# Fitting an antibody to a charged helical surface

How does a binder grip a surface where charged side chains, which are costly to pull out of water, lie among oily ones? That is the problem posed by this largely helical site on the phosphoserine phosphatase RsbU N-terminal domain-containing protein from Actinomycetes.

Target sequence: MTGLDDLTRDYRAAFLRYLPRREEAPLHHGYEIGRTAFIDGLSMLELARVHHEVFLEVLRDVSSEDLPKVATAASEFFLEVLATYDMAQRGFHERA

Starting antibody Fv: VH: QVQLQESGPGLVKPSETLSLTCTVSGFSIKYGRWHWVRQAPGKGLEWLGVIDYRGFSVYNTPFTSRLTISVDTSKNQFSLKLSSVTAADTAVYYCARGLPSGGFHWGQGTLVTVSS VL: EIVLTQSPDFQSVTPKEKVTITCRASQSVLRFLHWYQQKPDQSPKLLIKHASELASGIPSRFSGSGSGTDFTLTINSLEAEDAATYYCQQSSSFPYTFGQGTKLEIK

Folding the sequences together gives this model.
């Protein structure tokens, strides 16, 4: 499963960069992961399983005090990953 | 410090095309998504559409036949064209940066009047 | 399309009083609901994001609560500069929509 392992590795790297500071560059990387997955015909459920696995890894080290902030940031990142799938359901296609 | 500035003609004749450009400074248009919203004088806010840096876009349903949003990454700009305008299209037009939360950081706004 | 209905449309208030503005969505928006302040001839300014998260630089007298369909913006001790029109906005689904607005004036 080299392709799924590569996806998980890329996802984890961008996710971990995003969580502490919620910066635009790692968020954009999440968007590109989702767009690439959509173009390649990957299942949305595969992305959800990757997110789930990476998020559980992070939660092992998160204090209860920080949990709401981390969960909010994680949700923002995951929604960014799914953005192309959502936009495509509304009849839009990548231009050019 | 992200700044958005609308520019374009303030007066447009009925049946013609309204054309506006949003110039983004202090931030790359490559990141996130970019929106147009308008507000008729004394009225509420109306979302028009969104675009990403590659031109992937969503338009509000009433505008799908008349609205084109486009992006020019080399100029760090995105644009709005609204064809076949009437007096009902008179409004302050805002460009906006979509935030990760789903809220907006707004431009300054520019009034466009549709009048003979 | 998700309709957001604000209440009240207008309120005249005494300084230092508590003000509550409500926003009701026609279907659940979870917590994807945001609040803006707009003063005359100005662009909207983000106050509250994601139902309850205070935006950067916004005074702590502003707070938001709610999820699903019912949301509240609270100003705990109204100040003169808070006279403005307030809007809720949902980002749960396209098209994004706004409430009709609530105008606050100072007595």
């Amino acid at each position: 499963m080299t392709g799924l392992d590569d996806l998980t590795r890329d996802y984890r790297a961008a996710f971990l960069r995003y969580l502490p500071r919620r910066e635009e560059a790692p968020l954009h990387h999440g968007y590109e992961i989702g767009r690439t997955a959509f173009i390649d015909g990957l299942s949305m459920l595969e992305l959800a399983r990757v997110h789930h696995e990476v998020f559980l890894e992070v939660l092992r080290d998160v204090s209860s005090e920080d949990l709401p902030k981390v969960a909010t940031a994680a949700s923002e990142f995951f929604l960014e990953v799914l953005a192309t799938y959502d936009m495509a359901q509304r009849g839009f296609h990548e231009r050019a | 410090q992200v700044q958005l500035q609308e520019s374009g003609p303030g007066l447009v004749k009925p049946s013609e095309t309204l054309s506006l450009t949003c110039t983004v400074s202090g931030f790359s248009i490559k990141y996130g998504r970019w929106h147009w919203v308008r507000q008729a004088p004394g009225k509420g806010l109306e979302w028009l559409g969104v675009i990403d840096y590659r031109g992937f876009s969503v338009y509000n349903t009433p505008f799908t036949s008349r609205l084109t949003i486009s992006v020019d990454t080399s100029k760090n700009q995105f644009s709005l064209k609204l064809s076949s305008v009437t007096a009902a299209d008179t409004a302050v037009y805002y460009c906006a940066r979509g935030l990760p939360s789903g809220g907006f950081h707004w431009g300054q706004g520019t009034l466009v009047t549709v009048s003979s | 399309e998700i309709v957001l209905t604000q209440s009240p449309d207008f309120q005249s208030v005494t300084p230092k009083e508590k003000v509550t503005i409500t926003c009701r969505a026609s279907q659940s928006v979870l917590r994807f609901l945001h609040w803006y302040q707009q003063k005359p001839d100005q662009s909207p300014k983000l106050l509250i994001k994601h139902a309850s998260e205070l935006a950067s630089g916004i005074p702590s007298r502003f707070s938001g609560s709610g999820s699903g369909t019912d949301f509240t913006l609270t100003i705990n001790s109204l100040e003169a500069e808070d006279a403005a029109t307030y809007y809720c906005q949902q980002s749960s689904s396209f098209p994004y929509t706004f409430g009709q607005g609530t105008k606050l004036e100072i007595k």

HC and LC denote the binder's heavy and light chains, each numbered sequentially rather than by an antibody scheme. All structures and binding effects here come from computation, not experiment. Each variant is compared with the parent, the best design so far. The first parent has no reliably modelled position on the target.

## HC Phe56Leu

What happens when a ring in CDR-H2 becomes a smaller aliphatic group? HC Phe56Leu is predicted to be strongly advantageous, and it is carried forward. The binder now settles into a defined position, with the leucine against target Thr84 and Met87. Leucine may fit a space that the rigid phenyl ring cannot.

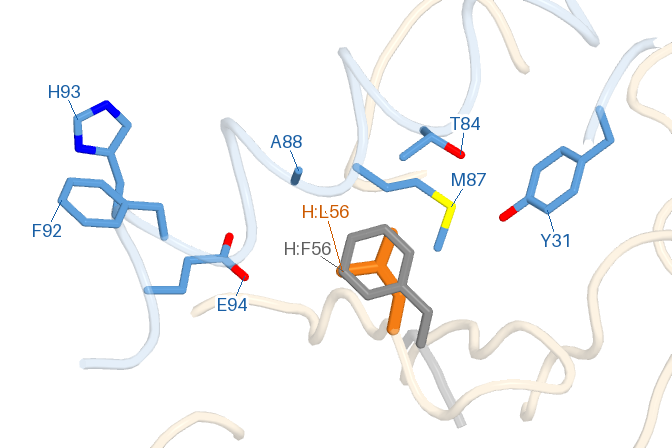
HC Phe56Leu near target Thr84 and Met87, with the old side chain gray, the new one orange and target residues blue. Here and below, any dashes link polar atoms that lie close in one sampled model; the text follows the consensus of the predictions, so the two can differ.

## HC Lys30Leu

How does leucine fare in place of a CDR-H1 lysine? The prediction for HC Lys30Leu is severely damaging. The parent has a backbone hydrogen bond from this position to target His28, whereas the variant has no dependable docking. A backbone contact alone does not explain why the side chain matters.

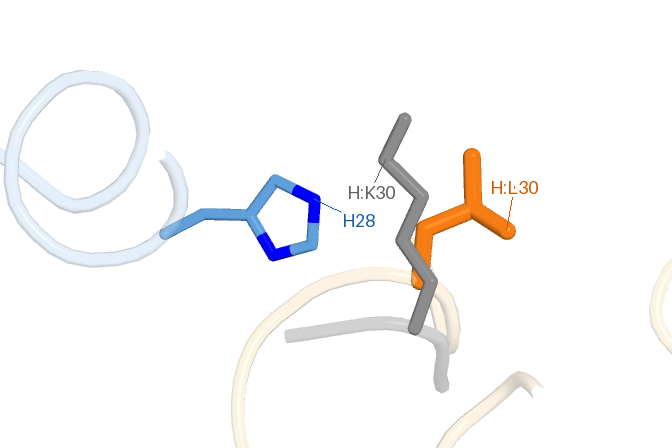
HC Lys30Leu beside target His28.

## HC Leu56Asp and LC Phe94Tyr

What if CDR-H2 gains an acid and CDR-L3 a hydroxyl? Together, HC Leu56Asp and LC Phe94Tyr are predicted to be tolerated, with no real gain, so the parent stays.

HC Asp56 exchanges packing against target Thr84 and Met87 for salt bridges to Arg35 and Arg95 and contact with Phe92. LC Tyr94 still rests against target Arg90 but loses the backbone hydrogen bond to it, along with the Met87 contact. HC Arg33 also leaves target Met87, and HC Tyr59 loses a backbone hydrogen bond to target Glu94. The new charge pairs plausibly offset these losses.

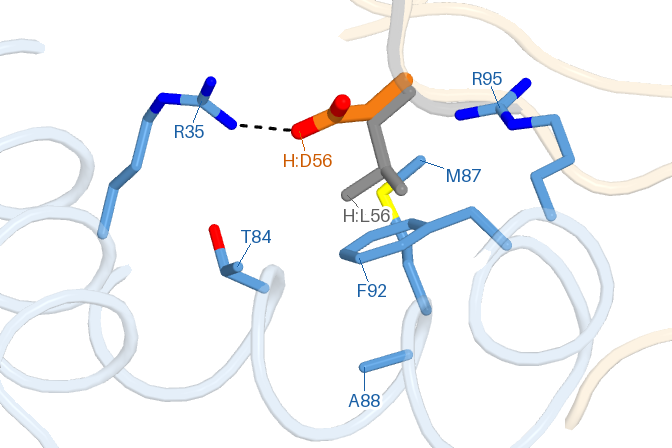
HC Leu56Asp among target Arg35, Thr84, Met87, Phe92 and Arg95.

## HC Leu56Ile

Does it matter where a side chain branches? HC Leu56Ile is predicted to be highly damaging. Leucine's packing against target Thr84 and Met87 gives way to an uncertain complex. Shape seems to count for more than oiliness: leucine and aspartate are compact and branch away from the backbone, while isoleucine branches beside it and phenylalanine is bulkier.

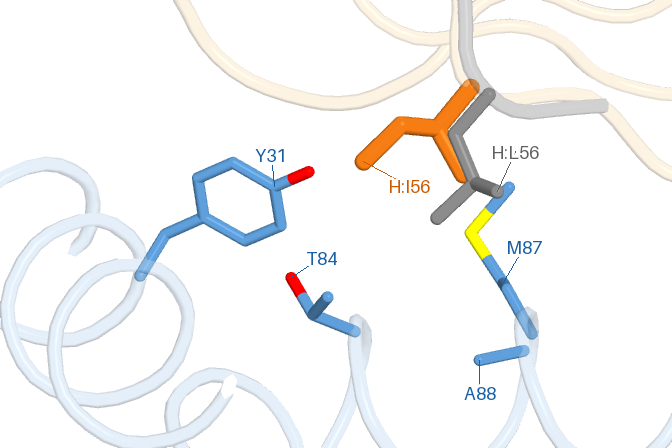
HC Leu56Ile with target Tyr31, Thr84, Met87 and Ala88.

## HC Asp52Leu and HC Tyr53Gln

What follows from changing two CDR-H2 neighbours? HC Asp52Leu with HC Tyr53Gln is expected to be severely damaging. In the parent, HC Asp52 touches and hydrogen-bonds to target Tyr31, while HC Tyr53 lies against target His28 and Glu32, hydrogen-bonding to the latter. The variant cannot be placed reliably. Leucine's side chain cannot hydrogen-bond and glutamine has no ring, so either swap could be responsible.

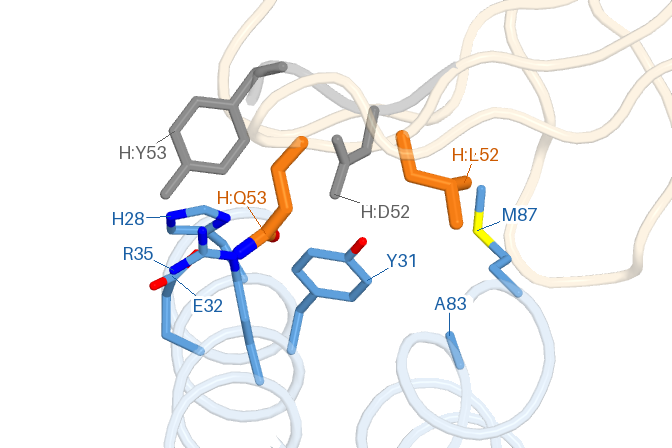
HC Asp52Leu and HC Tyr53Gln, laid onto the parent's pose, near target His28, Tyr31 and Glu32.

## HC Tyr31Arg and LC Phe94Asp

How do charges compare with rings in CDR-H1 and CDR-L3? Pairing HC Tyr31Arg with LC Phe94Asp is predicted to be very damaging, and no clear binding arrangement emerges. The parent's HC Tyr31 lies against target Glu24, Ala25 and His28, and its LC Phe94 against target Met87 and Arg90. Each new charge has a potential partner nearby, but that apparently cannot replace ring packing at one or both positions.

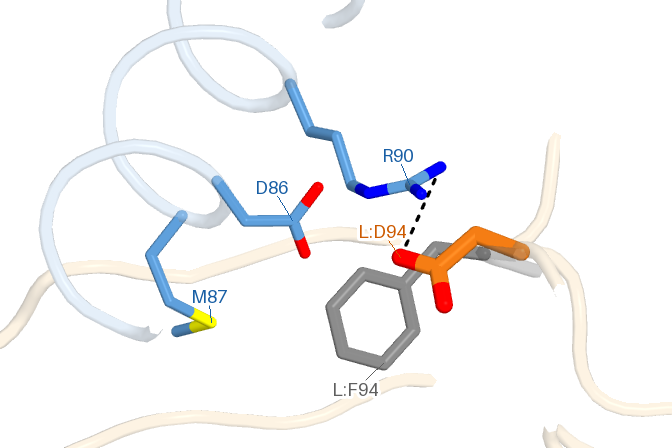
LC Phe94Asp beside target Asp86, Met87 and Arg90.

## HC Arg33Trp

What does a broad ring do in place of a CDR-H1 arginine? HC Arg33Trp comes out as severely damaging in the prediction. Arginine both packs against target Tyr31 and Met87 and forms a salt bridge with Glu80. Tryptophan lacks the charge and needs more room, which may be why the variant finds no settled position.

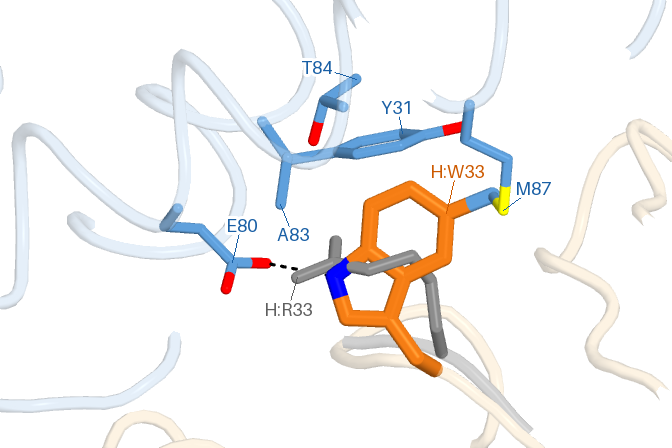
HC Arg33Trp among target Tyr31, Glu80 and Met87.

## HC Arg54Tyr

And a ring in place of a CDR-H2 arginine? HC Arg54Tyr is predicted to be highly advantageous and joins the parent. The arginine forms a salt bridge with target Glu32 but also presses against the positive Arg35. Tyrosine hydrogen-bonds to target Glu32 and lies against His28, Tyr31 and Arg35, although HC Tyr53 loses its contacts with target His28 and Glu32. Less repulsion and broader packing probably both contribute.

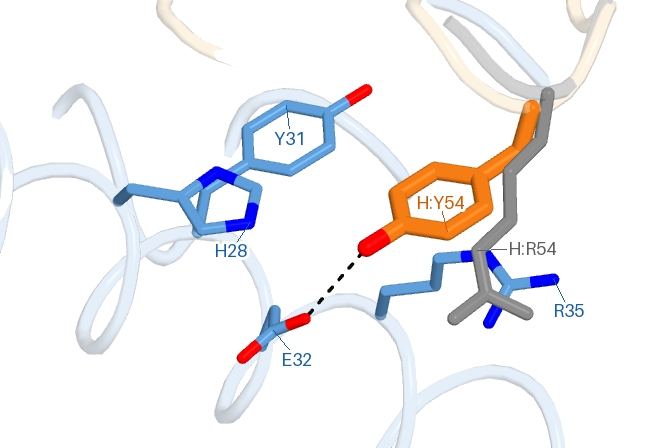
HC Arg54Tyr with target His28, Tyr31, Glu32 and Arg35.

## HC Lys30Thr and LC Phe94Tyr

What do hydroxyl groups bring to CDR-H1 and CDR-L3? The combination of HC Lys30Thr and LC Phe94Tyr is predicted to be damaging. Threonine replaces lysine's packing against target His28 with a backbone hydrogen bond. LC Tyr94 keeps target Arg90, adding a backbone hydrogen bond, but gives up Asp86 and Met87. Elsewhere, HC Tyr53 regains target His28 and Glu32, while HC Arg33 loses target Tyr31. Lost packing may outweigh the new bonds, though neither swap can be blamed alone.

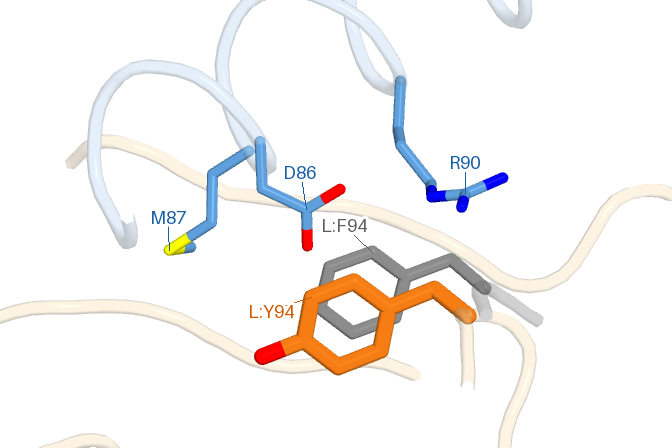
LC Phe94Tyr next to target Asp86, Met87 and Arg90.

## HC Gly102Arg

What if a CDR-H3 glycine acquires a long, positive side chain? HC Gly102Arg is predicted to be tolerated but neutral, leaving the parent unchanged. Glycine has no lasting contact with the target, whereas arginine forms salt bridges with target Glu24 and Glu76 and a hydrogen bond with Tyr18. However, it approaches the positive target Arg22, and HC Pro100 loses target Leu27. These costs may cancel the gains.

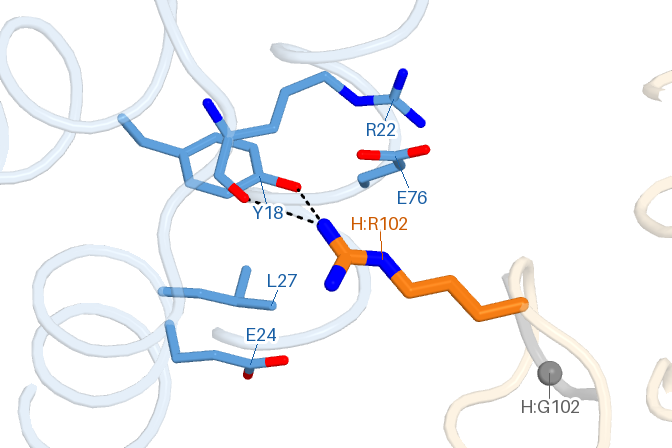
HC Gly102Arg near target Tyr18, Arg22, Glu24 and Glu76, with the parent laid onto the new pose.

## HC Gly102Arg and LC Phe32Leu

How does that arginine fare alongside a smaller CDR-L1 residue? HC Gly102Arg plus LC Phe32Leu is predicted to be advantageous, and both swaps are kept. The arginine again engages target Tyr18 and Glu24, but now rests on Leu27 and hydrogen-bonds to the backbone of Arg22. LC Leu32 touches target Leu79, as the phenylalanine does.

HC Ser101 and LC His50 gain contacts with target Glu76, and HC Tyr54 adds packing against target Glu32. Meanwhile, HC Phe27 and HC Tyr31 leave target Glu24, and HC Lys30 leaves target His28. The smaller leucine may let the arginine seat better, but it is not tested alone, so the credit belongs to the pair.

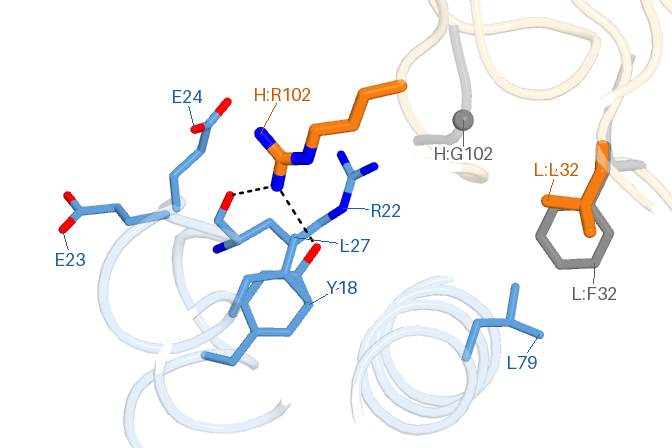
HC Gly102Arg and LC Phe32Leu near target Tyr18, Arg22, Glu24, Leu27 and Leu79, with the parent laid onto the new pose.

## HC Ser57Thr

What difference does an extra methyl group make in CDR-H2? HC Ser57Thr is expected to be tolerated, with essentially no change, and is not adopted. Both residues only graze target Met87 and Gly91, so the methyl probably has little to gain or disturb.

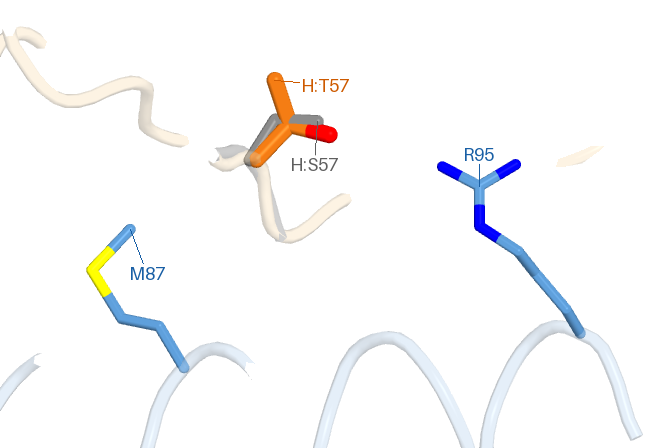
HC Ser57Thr with target Met87 and Arg95.

## HC Arg102Tyr and LC Phe94Glu

What if CDR-H3 trades a charge for a ring while CDR-L3 does the reverse? HC Arg102Tyr with LC Phe94Glu is predicted to be severely damaging. The swaps remove the arginine that links target Tyr18, Arg22 and Glu24, and the ring that covers target Asp86, Met87 and Arg90. No trustworthy complex remains. Glutamate might also repel target Asp86, but the two swaps' effects cannot be separated.

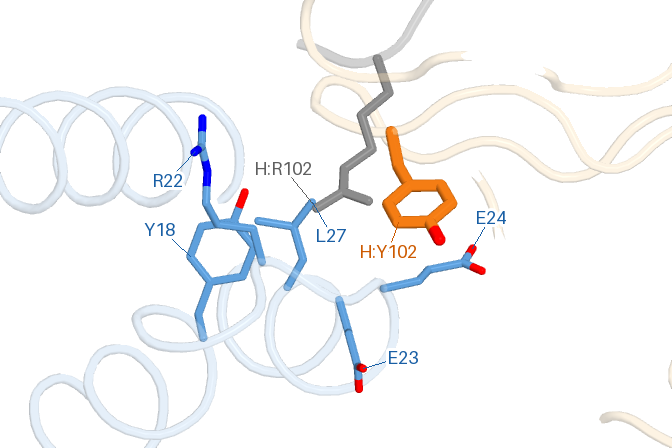
HC Arg102Tyr among target Tyr18, Arg22, Glu24 and Leu27.

## HC Arg33His and HC Tyr54Gln

How do smaller polar residues serve in CDR-H1 and CDR-H2? The predicted effect of HC Arg33His with HC Tyr54Gln is strongly damaging. Histidine keeps target Tyr31 but loses Met87 and the Glu80 salt bridge. Glutamine touches and hydrogen-bonds to target Arg35 but lets go of Glu32. HC Leu56 and HC Thr64 lose target Thr84 and Glu94 respectively, while HC Leu99 gains target Glu24. Shorter reach at either swapped position could underlie the decline.

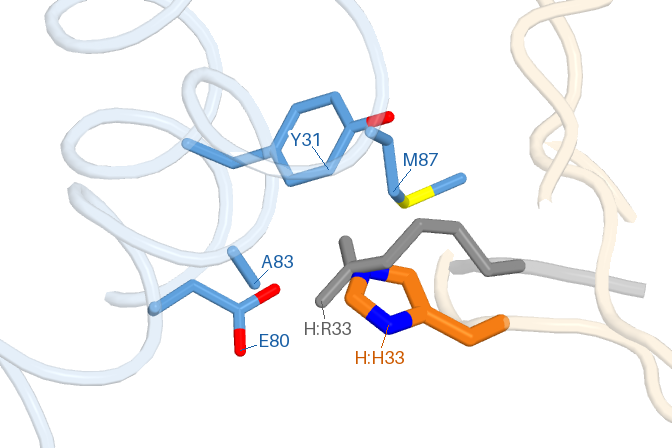
HC Arg33His beside target Tyr31, Glu80 and Met87.

## HC Tyr54His

How does a smaller, more polar ring compare in CDR-H2? HC Tyr54His is predicted to be damaging. Histidine hydrogen-bonds to target Glu32 and Arg35 and still leans on Arg35, and HC Tyr53 gains a hydrogen bond to target Glu32. Yet the packing of HC Tyr54 against that glutamate is gone, suggesting that ring surface matters more here than extra hydrogen bonds.

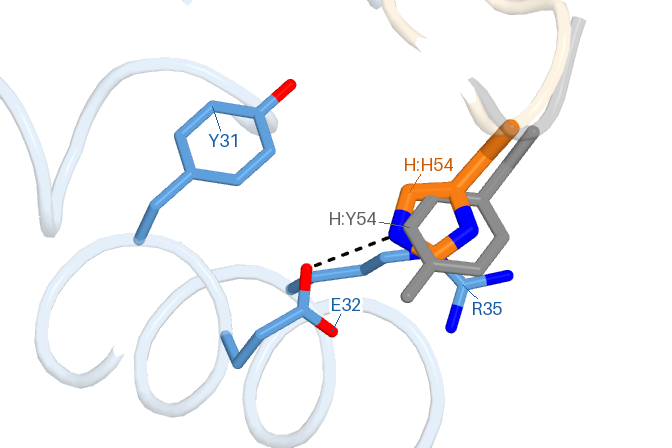
HC Tyr54His with target Tyr31, Glu32 and Arg35.

## HC Phe56Leu, HC Arg54Tyr, HC Gly102Arg and LC Phe32Leu together

The best design carries these four swaps. Relative to the start, the set is predicted to be strongly advantageous, and the interface is modelled with confidence.

Final design: VH: QVQLQESGPGLVKPSETLSLTCTVSGFSIKYGRWHWVRQAPGKGLEWLGVIDYYGLSVYNTPFTSRLTISVDTSKNQFSLKLSSVTAADTAVYYCARGLPSRGFHWGQGTLVTVSS VL: EIVLTQSPDFQSVTPKEKVTITCRASQSVLRLLHWYQQKPDQSPKLLIKHASELASGIPSRFSGSGSGTDFTLTINSLEAEDAATYYCQQSSSFPYTFGQGTKLEIK

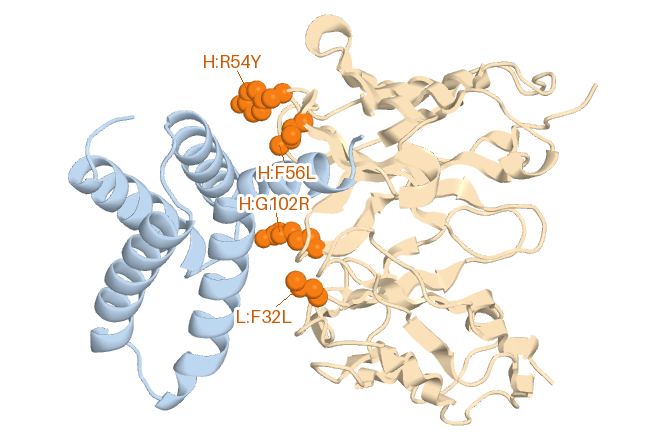
The final complex, with the target pale blue, the binder pale orange and side chains that differ from the start as orange spheres.

What, then, does this target want? Around target Met87, the predictions favor well-fitted nonpolar groups: HC Leu56, HC Val58 and LC Phe94. They favor a long positive side chain at HC 33 to reach target Glu80, and a large, neutral, hydrogen-bonding ring at HC 54 beside target Glu32 and Arg35. HC Asp52 supplies a hydrogen bond to target Tyr31, and HC Tyr31 covers target His28. HC Arg97 and HC Arg102 pair with target Glu24, the latter favored in company with LC Leu32, while LC His50 and LC Glu53 meet target Glu76 and Arg22 respectively.

The predictions argue against isoleucine or phenylalanine at HC 56, tryptophan at HC 33, leucine at HC 30, and arginine or histidine at HC 54. Acids at LC 94 also look risky, though they appear only in paired swaps. Overall, the predictions favor adding polar contacts only where close packing survives and like charges stay apart.